Much of this binding site is helix and loop lined with aspartates and glutamates, mixed with small hydrophobic patches and exposed backbone. An antibody must cover that surface without leaving its charges and polar groups buried and unpartnered. The target was a zinc-binding dehydrogenase from the Mycobacterium ulcerans group, and the binder was an antibody Fv. All structures and effects described here came from computation, not from experiment.

Target sequence: MPFADYNLAPLPAGVDPVHLASIGDNLALGWEVVVPTVAEIADPRVAVFGGTGSIGLYCVDAAVHCAGAHTVYYDDDPVRMAVAEQLGAEVADINGKREKNFDLAVDASADPERLKMALRSVVPEGHVNSVGIYFQDVALPMLQLYMRGVHFHNGKGHARPSMTPTLDAVAANVLHPQLVTSGIYGWDEMPEVLTSKQAGHKPIFVLDASGH

Starting Fv: VH: QVQLQQSDAELVKPGASVKISCKASGYTVTFLIFHWVKQKPEQGLEWIGYIRPESGRTKYNEKFKGKATLTADKSSSTAYMQLNSLTSEDSAVYFCKMNVLDYWGQGTTLTVSS VL: DIVMTQSQKFMSTSLGNRVSVTCKASQNVKKWLAWFQQKPGQSPKTLIYSTSVRNSGVPDRFTGSGSGTDFTLTINNVQSEDLAEYFCQQTNNTPYTFGGGTKLEIK

Modelled complex:
């Protein structure tokens, strides 16, 4: 079976395969949309606009612990905001006052209004990376983008090239995917399903990560 | 586990230069930041600056511009700090630190003595 | 430069007590404040970052609180291994300045 993407990357020593069985692509995507962008920025300030799912929280983990960035997580869900704070981000209500001085804003929301907030939140020549999947056209604030010279990227991720550095970060205790999975998906409430018929099976976590 | 190993203690004469190394192991350091910190007993801790090995970008405390030069070799996961025109005020313990959690080097003692 | 002031240079306590180490910034540093522990002859160790987030392996008897300009490290149920010097550091703006330190002694 040559098509289990996370099964193709060698696992570093110390990584618990159960913790990563259902989250590999999303964890690597979170790393990819943050770490390379801020590697060239001296004192990165990062915003993450959350929404459905957990990808925004993986982005927070990478921003705080891999990039050393001052990170603000914008959302309205108390559970996701609590996880973001536990990861070391400042949390802010999406409906409140927003800072507009970020070097990178990540749109992890799939919400056109949050995407537009992200686009308005970066410094001149700042970066906006969107991992949201949008099935409808979105009107963009083109004059504001023009005036500030915003670098906007919206694209399907390349999780495979980022898998090795991501797994190395988990093994070194730099990334903390278990905080996201336990806080969002109730990991401890689902281990029985994952281990019952076991033996490397494609897991319910892939479905849970994509659906929620 | 990440470890930072610094070069050995140095005893040098005033006016000389010294280059202190900090080698990271146990993690690929492509996108990490190395910070340098000076500690004198009577002056506490002072932040010197940082370097990002991937880009070579640096930031310095203005107090140390001209005194310290930060470089890195990403292929060997090693950061360097060169201190120039040494005086007795440069005698201190120098630490490297990654911006990730609890990763400090063991410190390098520099003694500037005539 | 942002001046970080730890007004208490020395503190003495007994095992099991609660102590609070304070740190005041000359300007608003939001939550971008860290606490370090340094034992004699050793490198500093990161206890807390982002004001209140414990670093991995740090016991839950260490807590951090505050925001803006006023910050507190609280050590509950002080243990003999807590004999150390404690420093704050702001990372809001370069240069990333440290407080002067607070030495904790155990009677």
């Amino acid at each position: 079976m040559p098509f289990a993407d996370y099964n193709l990357a060698p696992l570093p020593a110390g990584v618990d395969p159960v913790h990563l069985a259902s989250i590999g692509d999303n964890l690597a995507l979170g790393w990819e949309v943050v770490v390379p962008t801020v590697a060239e920025i001296a004192d990165p300030r990062v915003a993450v606009f959350g929404g459905t799912g957990s990808i925004g929280l993986y982005c927070v983990d990478a921003a705080v612990h891999c990039a050393g960035a001052h990170t603000v997580y914008y959302d309205d869900d108390p559970v996701r905001m609590a996880v973001a704070e536990q990861l070391g981000a400042e949390v802010a209500d999406i409906n409140g006052k927003r800072e507009k001085n970020f070097d990178l804003a990540v749109d992890a929301s799939a919400d056109p209004e949050r995407l537009k907030m992200a686009l308005r939140s970066v410094v001149p020549e700042g970066h906006v990376n969107s991992v949201g999947i949008y099935f409808q056209d979105v009107a963009l604030p083109m004059l504001q983008l023009y005036m500030r010279g915003v670098h906007f990227h919206n694209g399907k991720g390349h999780a495979r090239p980022s898998m090795t550095p991501t797994l190395d970060a988990v093994a070194a205790n730099v990334l903390h995917p278990q905080l996201v999975t336990s806080g969002i998906y109730g990991w401890d409430e689902m281990p029985e399903v994952l281990t019952s018929k076991q033996a490397g099976h494609k897991p319910i976590f892939v479905l849970d990560a994509s659906g929620h | 586990q990440v470890q930072l190993q610094q070069s050995d203690a140095e005893l040098v004469k005033p006016g000389a230069s010294v280059k202190i190394s900090c080698k990271a192991s146990g993690y690929t350091v492509t996108f990490l930041i190395f910070h340098w910190v000076k500690q004198k007993p009577e002056q506490g801790l002072e932040w010197i600056g940082y370097i990002r090995p991937e880009s070579g970008r640096t930031k310095y405390n203005e107090k140390f511009k001209g005194k310290a030069t930060l470089t890195a070799d990403k292929s060997s996961s090693t950061a360097y700090m060169q201190l120039n025109s040494l005086t007795s005020e440069d005698s201190a313990v120098y630490f490297c630190k990654m911006n990730v959690l609890d990763y400090w080097g063991q410190g390098t003692t520099l003694t500037v003595s005539s | 430069d942002i001046v970080m002031t730890q007004s208490q240079k020395f503190m003495s306590t007994s095992l099991g007590n609660r102590v609070s180490v304070t740190c005041k910034a000359s300007q608003n540093v939001k939550k971008w404040l860290a606490w370090f522990q340094q034992k004699p002859g050793q490198s500093p160790k990161t206890l807390i970052y982002s004001t209140s987030v414990r670093n991995s392996g740090v016991p839950d008897r260490f807590t951090g609180s505050g925001s803006g300009t006023d910050f507190t490290l609280t050590i509950n149920n002080v243990q003999s291994e807590d004999l150390a010097e404690y420093f704050c550091q702001q990372t809001n703006n370069t240069p990333y300045t440290f407080g002067g330190g607070t030495k904790l002694e155990i009677k």

Residues are numbered sequentially along each chain, not by an antibody convention. Each mutant was compared with the reference, the best design up to that point, which was initially the starting Fv.

The first mutant changed light Lys31 to Asn, Val53 to Leu and Thr91 to Val. Lys31 had hydrogen-bonded to the backbone of target Ala89 and lain against Glu90, Val53 had grazed target Glu85, Gln86 and Gly88, and the Thr91 backbone had bonded to target His70. The predicted effect was strongly negative. The mutant could not be placed reliably on the target, and no single substitution could be blamed.

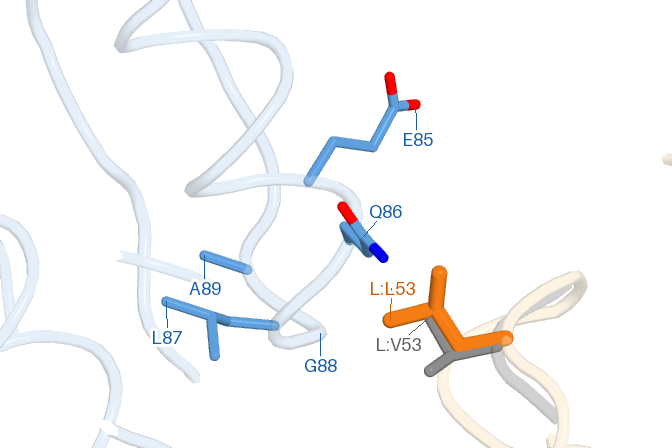
Light Val53 to Leu, overlaid on the reference pose near target Glu85, Gln86 and Gly88, with the old side chain gray, the new one orange and the target blue. Here and below, any dashes link polar atoms that lie close in one sampled model; only those that persist from model to model count as bonds in the text.

Heavy Tyr27, which rested against target Asp168, Ala169, Ala172 and Val174, was changed to Leu. The substitution was predicted to be tolerated, with no clear gain, so the reference stood. Leucine reached only Ala172, but heavy Val2 and Phe31 picked up contacts with Ala172 and Ala169. These neighbors may have compensated for the missing ring.

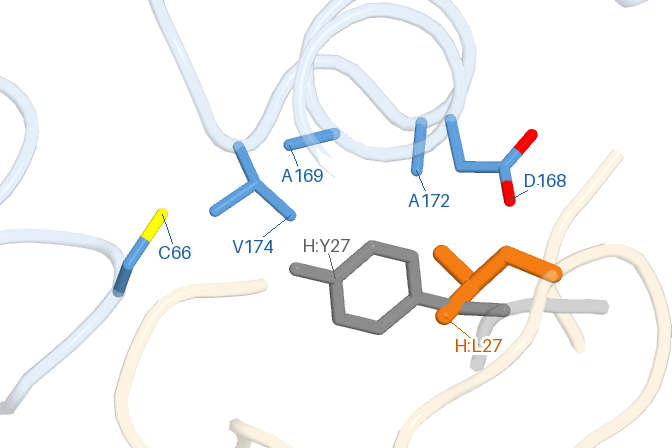
Heavy Tyr27 to Leu beside target Asp168, Ala169, Ala172 and Val174.

Light Trp32 to Ile, Asn92 to Gln and Thr94 to Lys were tested together. The tryptophan had covered target His70 and Glu90, while Asn92 and Thr94 had only brushed target His70 and Asp43, respectively. The calculation strongly disfavored this mutant and found no dependable binding arrangement. Loss of the broad indole surface was a plausible cause, though it was not tested alone.

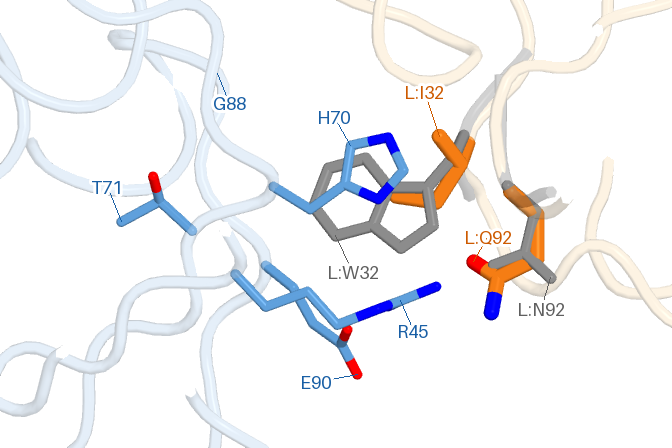
Light Trp32 to Ile and Asn92 to Gln, overlaid on the reference pose near target His70 and Glu90.

Heavy Arg52, in CDR-H2, was changed to Lys. It had hydrogen-bonded to the backbone of target Ile41 and Ala67 and touched Pro44. The mutant was predicted to bind more tightly and became the reference. Lysine kept the Ile41 bond and exchanged Ala67 for the backbone of Val38. Its compact ammonium group probably suited the carbonyls at this helix end better than a flat guanidinium did.

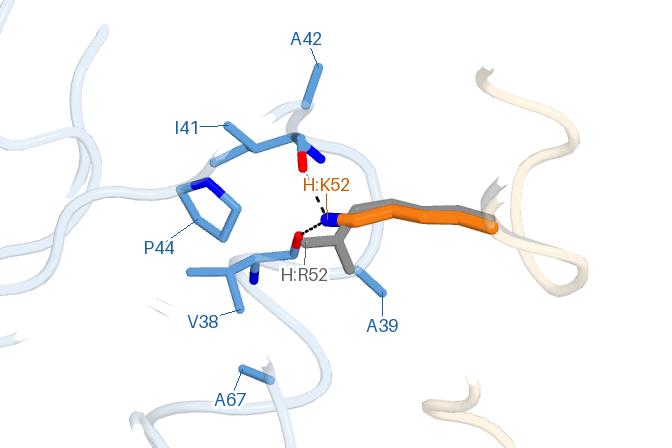
Heavy Arg52 to Lys among target Val38, Ile41, Pro44 and Ala67.

Light Lys31 was changed to Ile, replacing the side chain that met target Ala89 and Glu90. This was predicted to be highly damaging. No credible complex emerged, so there were no new contacts to inspect. Isoleucine offers neither a side-chain hydrogen bond nor a positive charge, which may have mattered in this background.

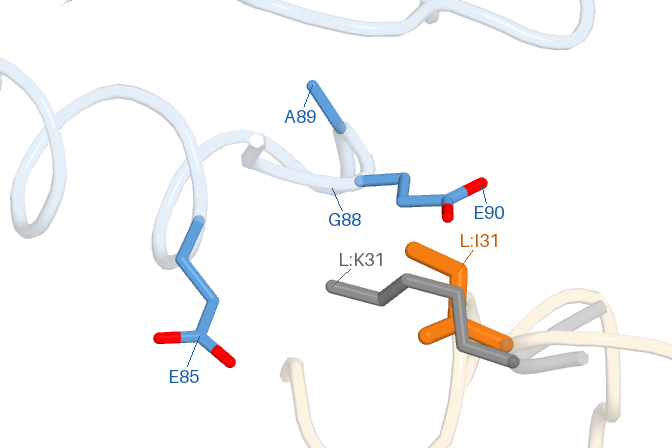
Light Lys31 to Ile, overlaid on the reference pose near target Ala89 and Glu90.

Another mutant combined heavy Leu101 to Phe with light Thr91 to Glu and Asn92 to Glu. Leu101 had contacted target His65 and Val174, and both light residues had adjoined target His70. Weaker binding was predicted. Phenylalanine kept His65 but lost Val174, while the His70 contacts persisted. Either that loss or the added negative charge facing an acidic surface could have been responsible.

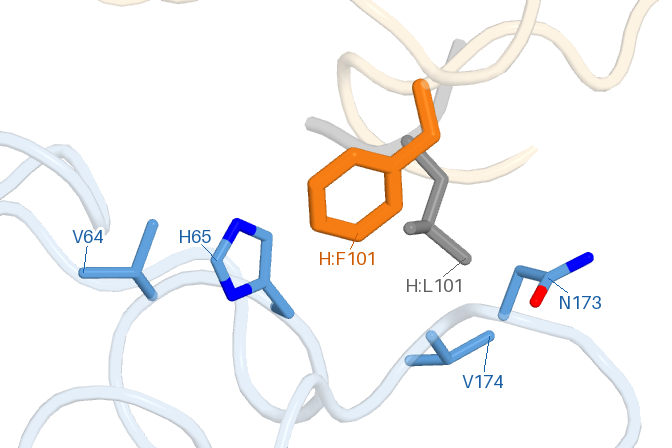
Heavy Leu101 to Phe near target His65 and Val174.

Heavy Tyr50 was changed to Ala. Its ring had lain against target Asp43, and it had hydrogen-bonded to both the backbone and side chain of that residue. The predicted effect was severely negative, and the model no longer settled on a trustworthy pose. A methyl group can provide neither the ring's surface nor its hydroxyl, suggesting that Tyr50 anchored this loop of the target.

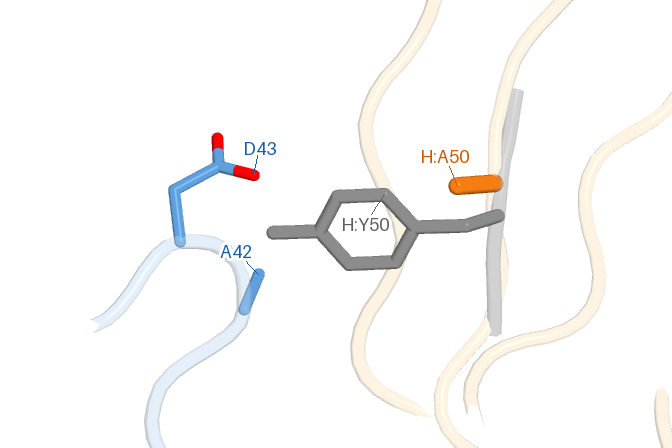
Heavy Tyr50 to Ala beside target Ala42 and Asp43.

Light Lys31, still paired with the backbone of target Ala89 and touching Glu90, was changed to Gln. The calculation disfavored it. Glutamine stayed against Glu90 but lost Ala89. The likely cost was the missing hydrogen bond, along with a positive charge removed from an acidic neighborhood.

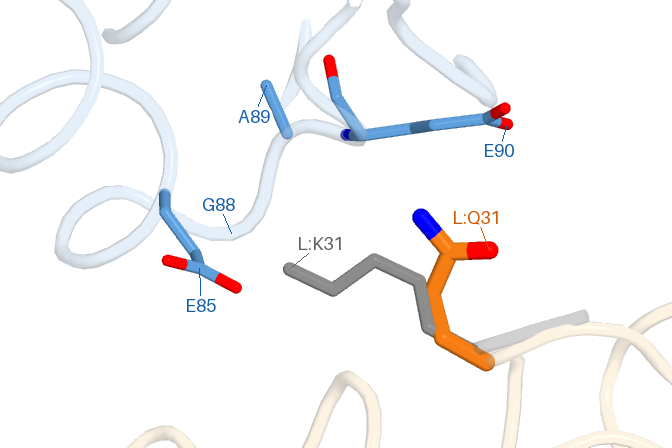
Light Lys31 to Gln near target Ala89 and Glu90.

Heavy Arg57, which lay along target Glu40 and bonded to its backbone, was changed to Gly. The mutant was predicted to bind much more weakly. Glycine made no lasting contact, and heavy Tyr50 and Lys59 lost a hydrogen bond and a salt bridge, respectively, to target Asp43. New bonds from heavy Thr28 and Ser55 did not compensate. Removing the side chain may have loosened CDR-H2 as a whole.

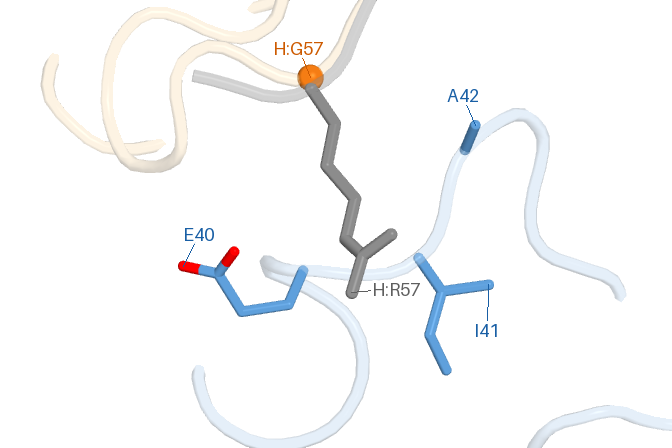
Heavy Arg57 to Gly beside target Glu40, Ile41 and Ala42.

Heavy Leu101, the CDR-H3 residue touching target His65 and Val174, was changed to Gln. This was predicted to be damaging. Like phenylalanine before it, glutamine retained only His65. A branched aliphatic side chain probably bridged the two target residues better than the polar amide could.

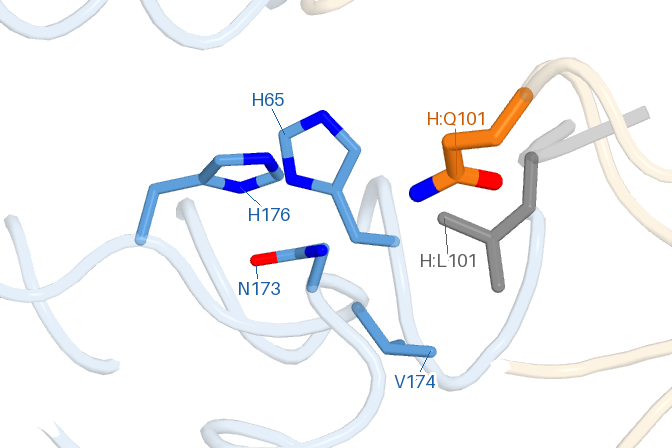
Heavy Leu101 to Gln near target His65 and Val174.

Light Asn92, in marginal contact with target His70, was changed to Ile. The predicted effect was negative. Isoleucine sat more firmly against His70, and light Lys30 gained a salt bridge to target Glu90. However, heavy Arg57 lost its bond to target Glu40 and heavy Leu101 left Val174, so the local gain may have shifted the Fv at the heavy chain's expense.

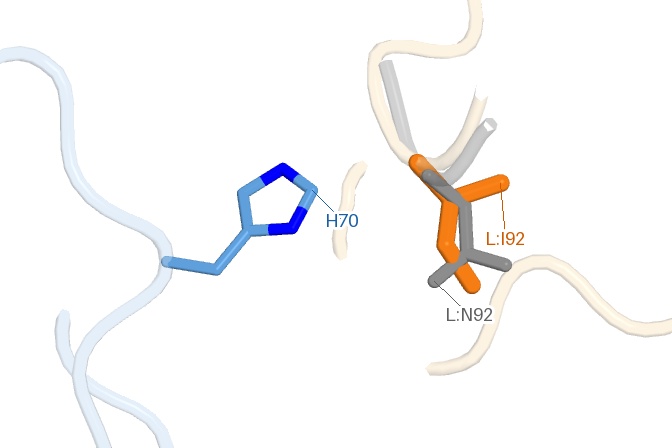
Light Asn92 to Ile beside target His70.

Heavy Phe31 to Tyr was combined with light Lys31 to Ile and Ser52 to Lys. The phenylalanine had touched target Trp31, Val35 and Cys66, the lysine had met target Ala89 and Glu90, and the serine had no persistent partner. The combination was predicted to be advantageous, and all three substitutions entered the reference. Tyrosine kept Trp31 and Val35, isoleucine touched Glu90, and light Lys52 formed a salt bridge with target Glu85. That bridge may have replaced the old lysine's grip on this region, but no mutant isolated it. Light Ile31 had been highly damaging alone, so its effect apparently depended on the accompanying changes.

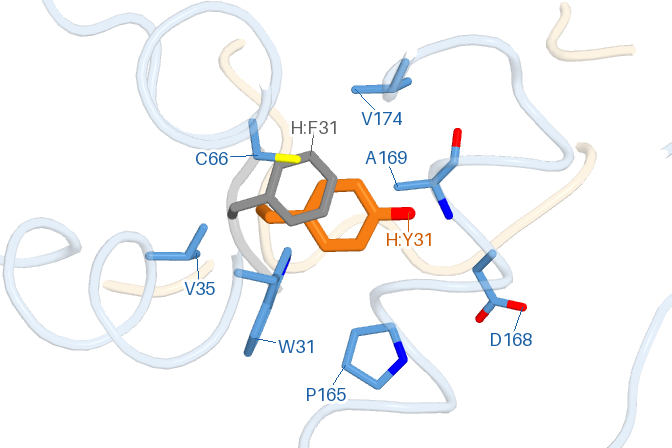
Heavy Phe31 to Tyr near target Trp31, Val35 and Cys66.

Light Ile31, now resting on target Glu90, was changed to Phe. Much weaker binding was predicted. The ring touched both Ala89 and Glu90, while heavy Tyr50 lost its close fit against target Asp43. The bulkier residue may have displaced the Fv, although the contacts alone did not explain so large a penalty.

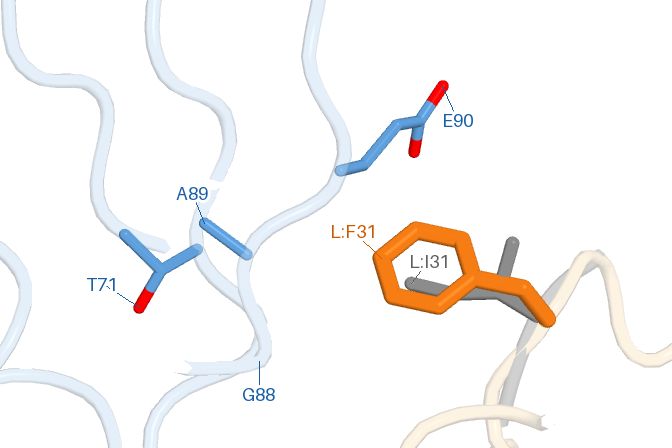
Light Ile31 to Phe near target Ala89 and Glu90.

Heavy Arg57 was changed to Tyr. In this reference it bonded to the backbone of target Glu40 and touched Ala42. The predicted effect was neutral, and arginine was retained. Tyrosine only skimmed Ala42, which suggested that neither the charge nor the hydrogen bond was essential as long as a side chain occupied the space.

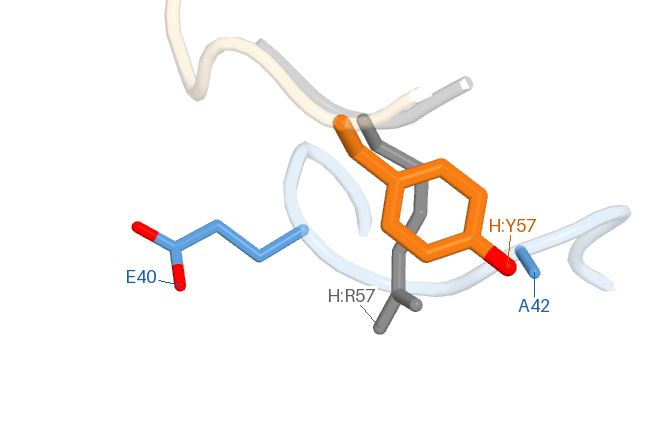
Heavy Arg57 to Tyr beside target Glu40 and Ala42.

Heavy Lys59 to Arg accompanied light Ser50 to Ile and Tyr96 to Arg. Lys59 had formed a salt bridge with target Asp43, Tyr96 had hydrogen-bonded to the same aspartate, and Ser50 had bonded to the backbone of target Gly88. The mutant was strongly disfavored by the calculation, which yielded no reliable complex. Crowding at Asp43 or a bulky residue against Gly88 could each have contributed.

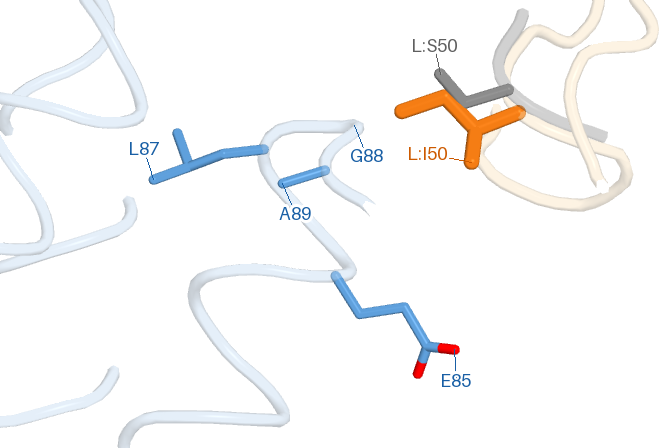
Light Ser50 to Ile, overlaid on the reference pose near target Gly88 and Ala89.

Heavy Arg57, with its contacts to target Glu40 and Ala42, was changed to Val. The predicted effect was positive, and this mutant became the reference. Valine gave up the hydrogen bond but nestled against both residues, and heavy Thr28 gained a bond to target Asp168. Taken with glycine and tyrosine, this suggested that a close fit mattered more than charge here. The β-branched side chain may also have steadied CDR-H2.

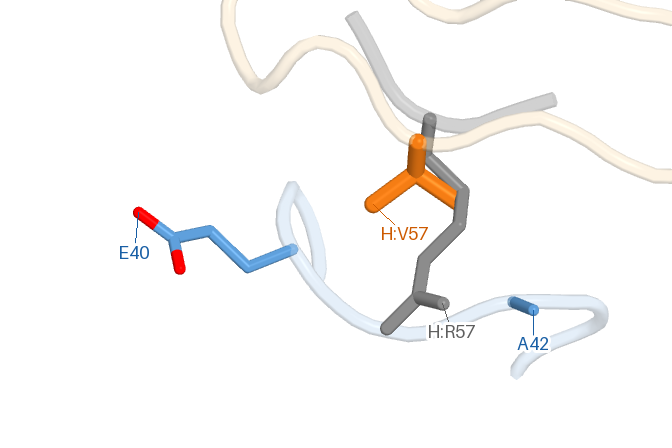
Heavy Arg57 to Val beside target Glu40 and Ala42.

Heavy Asn99 to Ile was tested with light Lys30 to Arg and Leu33 to Val. Asn99 had bonded to the backbone of target His65, Lys30 had paired with target Glu99 close to the like-charged Arg45, and Leu33 had no stable target contact. The predicted effect was negligible, leaving the reference in place. Arginine added a salt bridge to target Glu90, while Ile99 and Val33 made no lasting contact. Hydrogen bonds from heavy Thr28 and Lys52 also disappeared, so gains and losses may have cancelled.

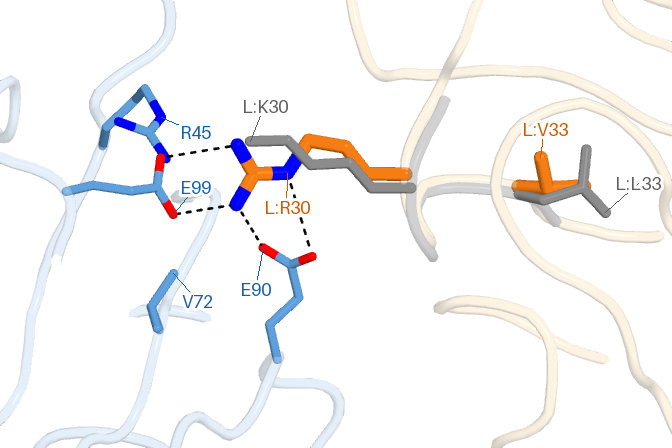
Light Lys30 to Arg and Leu33 to Val near target Arg45, Glu90 and Glu99.

The best design overall carried heavy Phe31 to Tyr, Arg52 to Lys and Arg57 to Val, plus light Lys31 to Ile and Ser52 to Lys. It was predicted to bind far more tightly than the starting Fv, with a confidently modelled interface.

Final Fv: VH: QVQLQQSDAELVKPGASVKISCKASGYTVTYLIFHWVKQKPEQGLEWIGYIKPESGVTKYNEKFKGKATLTADKSSSTAYMQLNSLTSEDSAVYFCKMNVLDYWGQGTTLTVSS VL: DIVMTQSQKFMSTSLGNRVSVTCKASQNVKIWLAWFQQKPGQSPKTLIYSTKVRNSGVPDRFTGSGSGTDFTLTINNVQSEDLAEYFCQQTNNTPYTFGGGTKLEIK

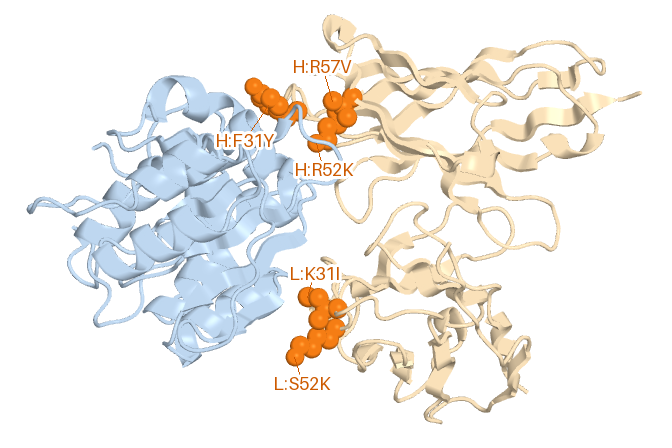
The whole final complex, with the target pale blue, the binder pale orange and side chains that differ from the start as orange spheres.

For this target, the predictions favored a close fit to the stretch from Val38 to Asp43. That meant lysine at heavy 52 for the backbone carbonyls, compact valine at heavy 57, and tyrosine at heavy 50 to hold target Asp43, supported by heavy Lys59 and light Tyr96. An aromatic residue at heavy 31 covered target Trp31 and Val35, while heavy 27 accepted tyrosine or leucine. Leucine was preferred at heavy 101, although its contacts did not persist in the final model.

On the light chain, the favored design placed Lys52 against target Glu85, Trp32 against His70 and small, polar Ser50 against Gly88, though none was tested alone. The predictions argued against stripping heavy 50 or 57 of its side chain, placing phenylalanine at light 31 or isoleucine at light 92, and removing light Lys31 without compensating changes.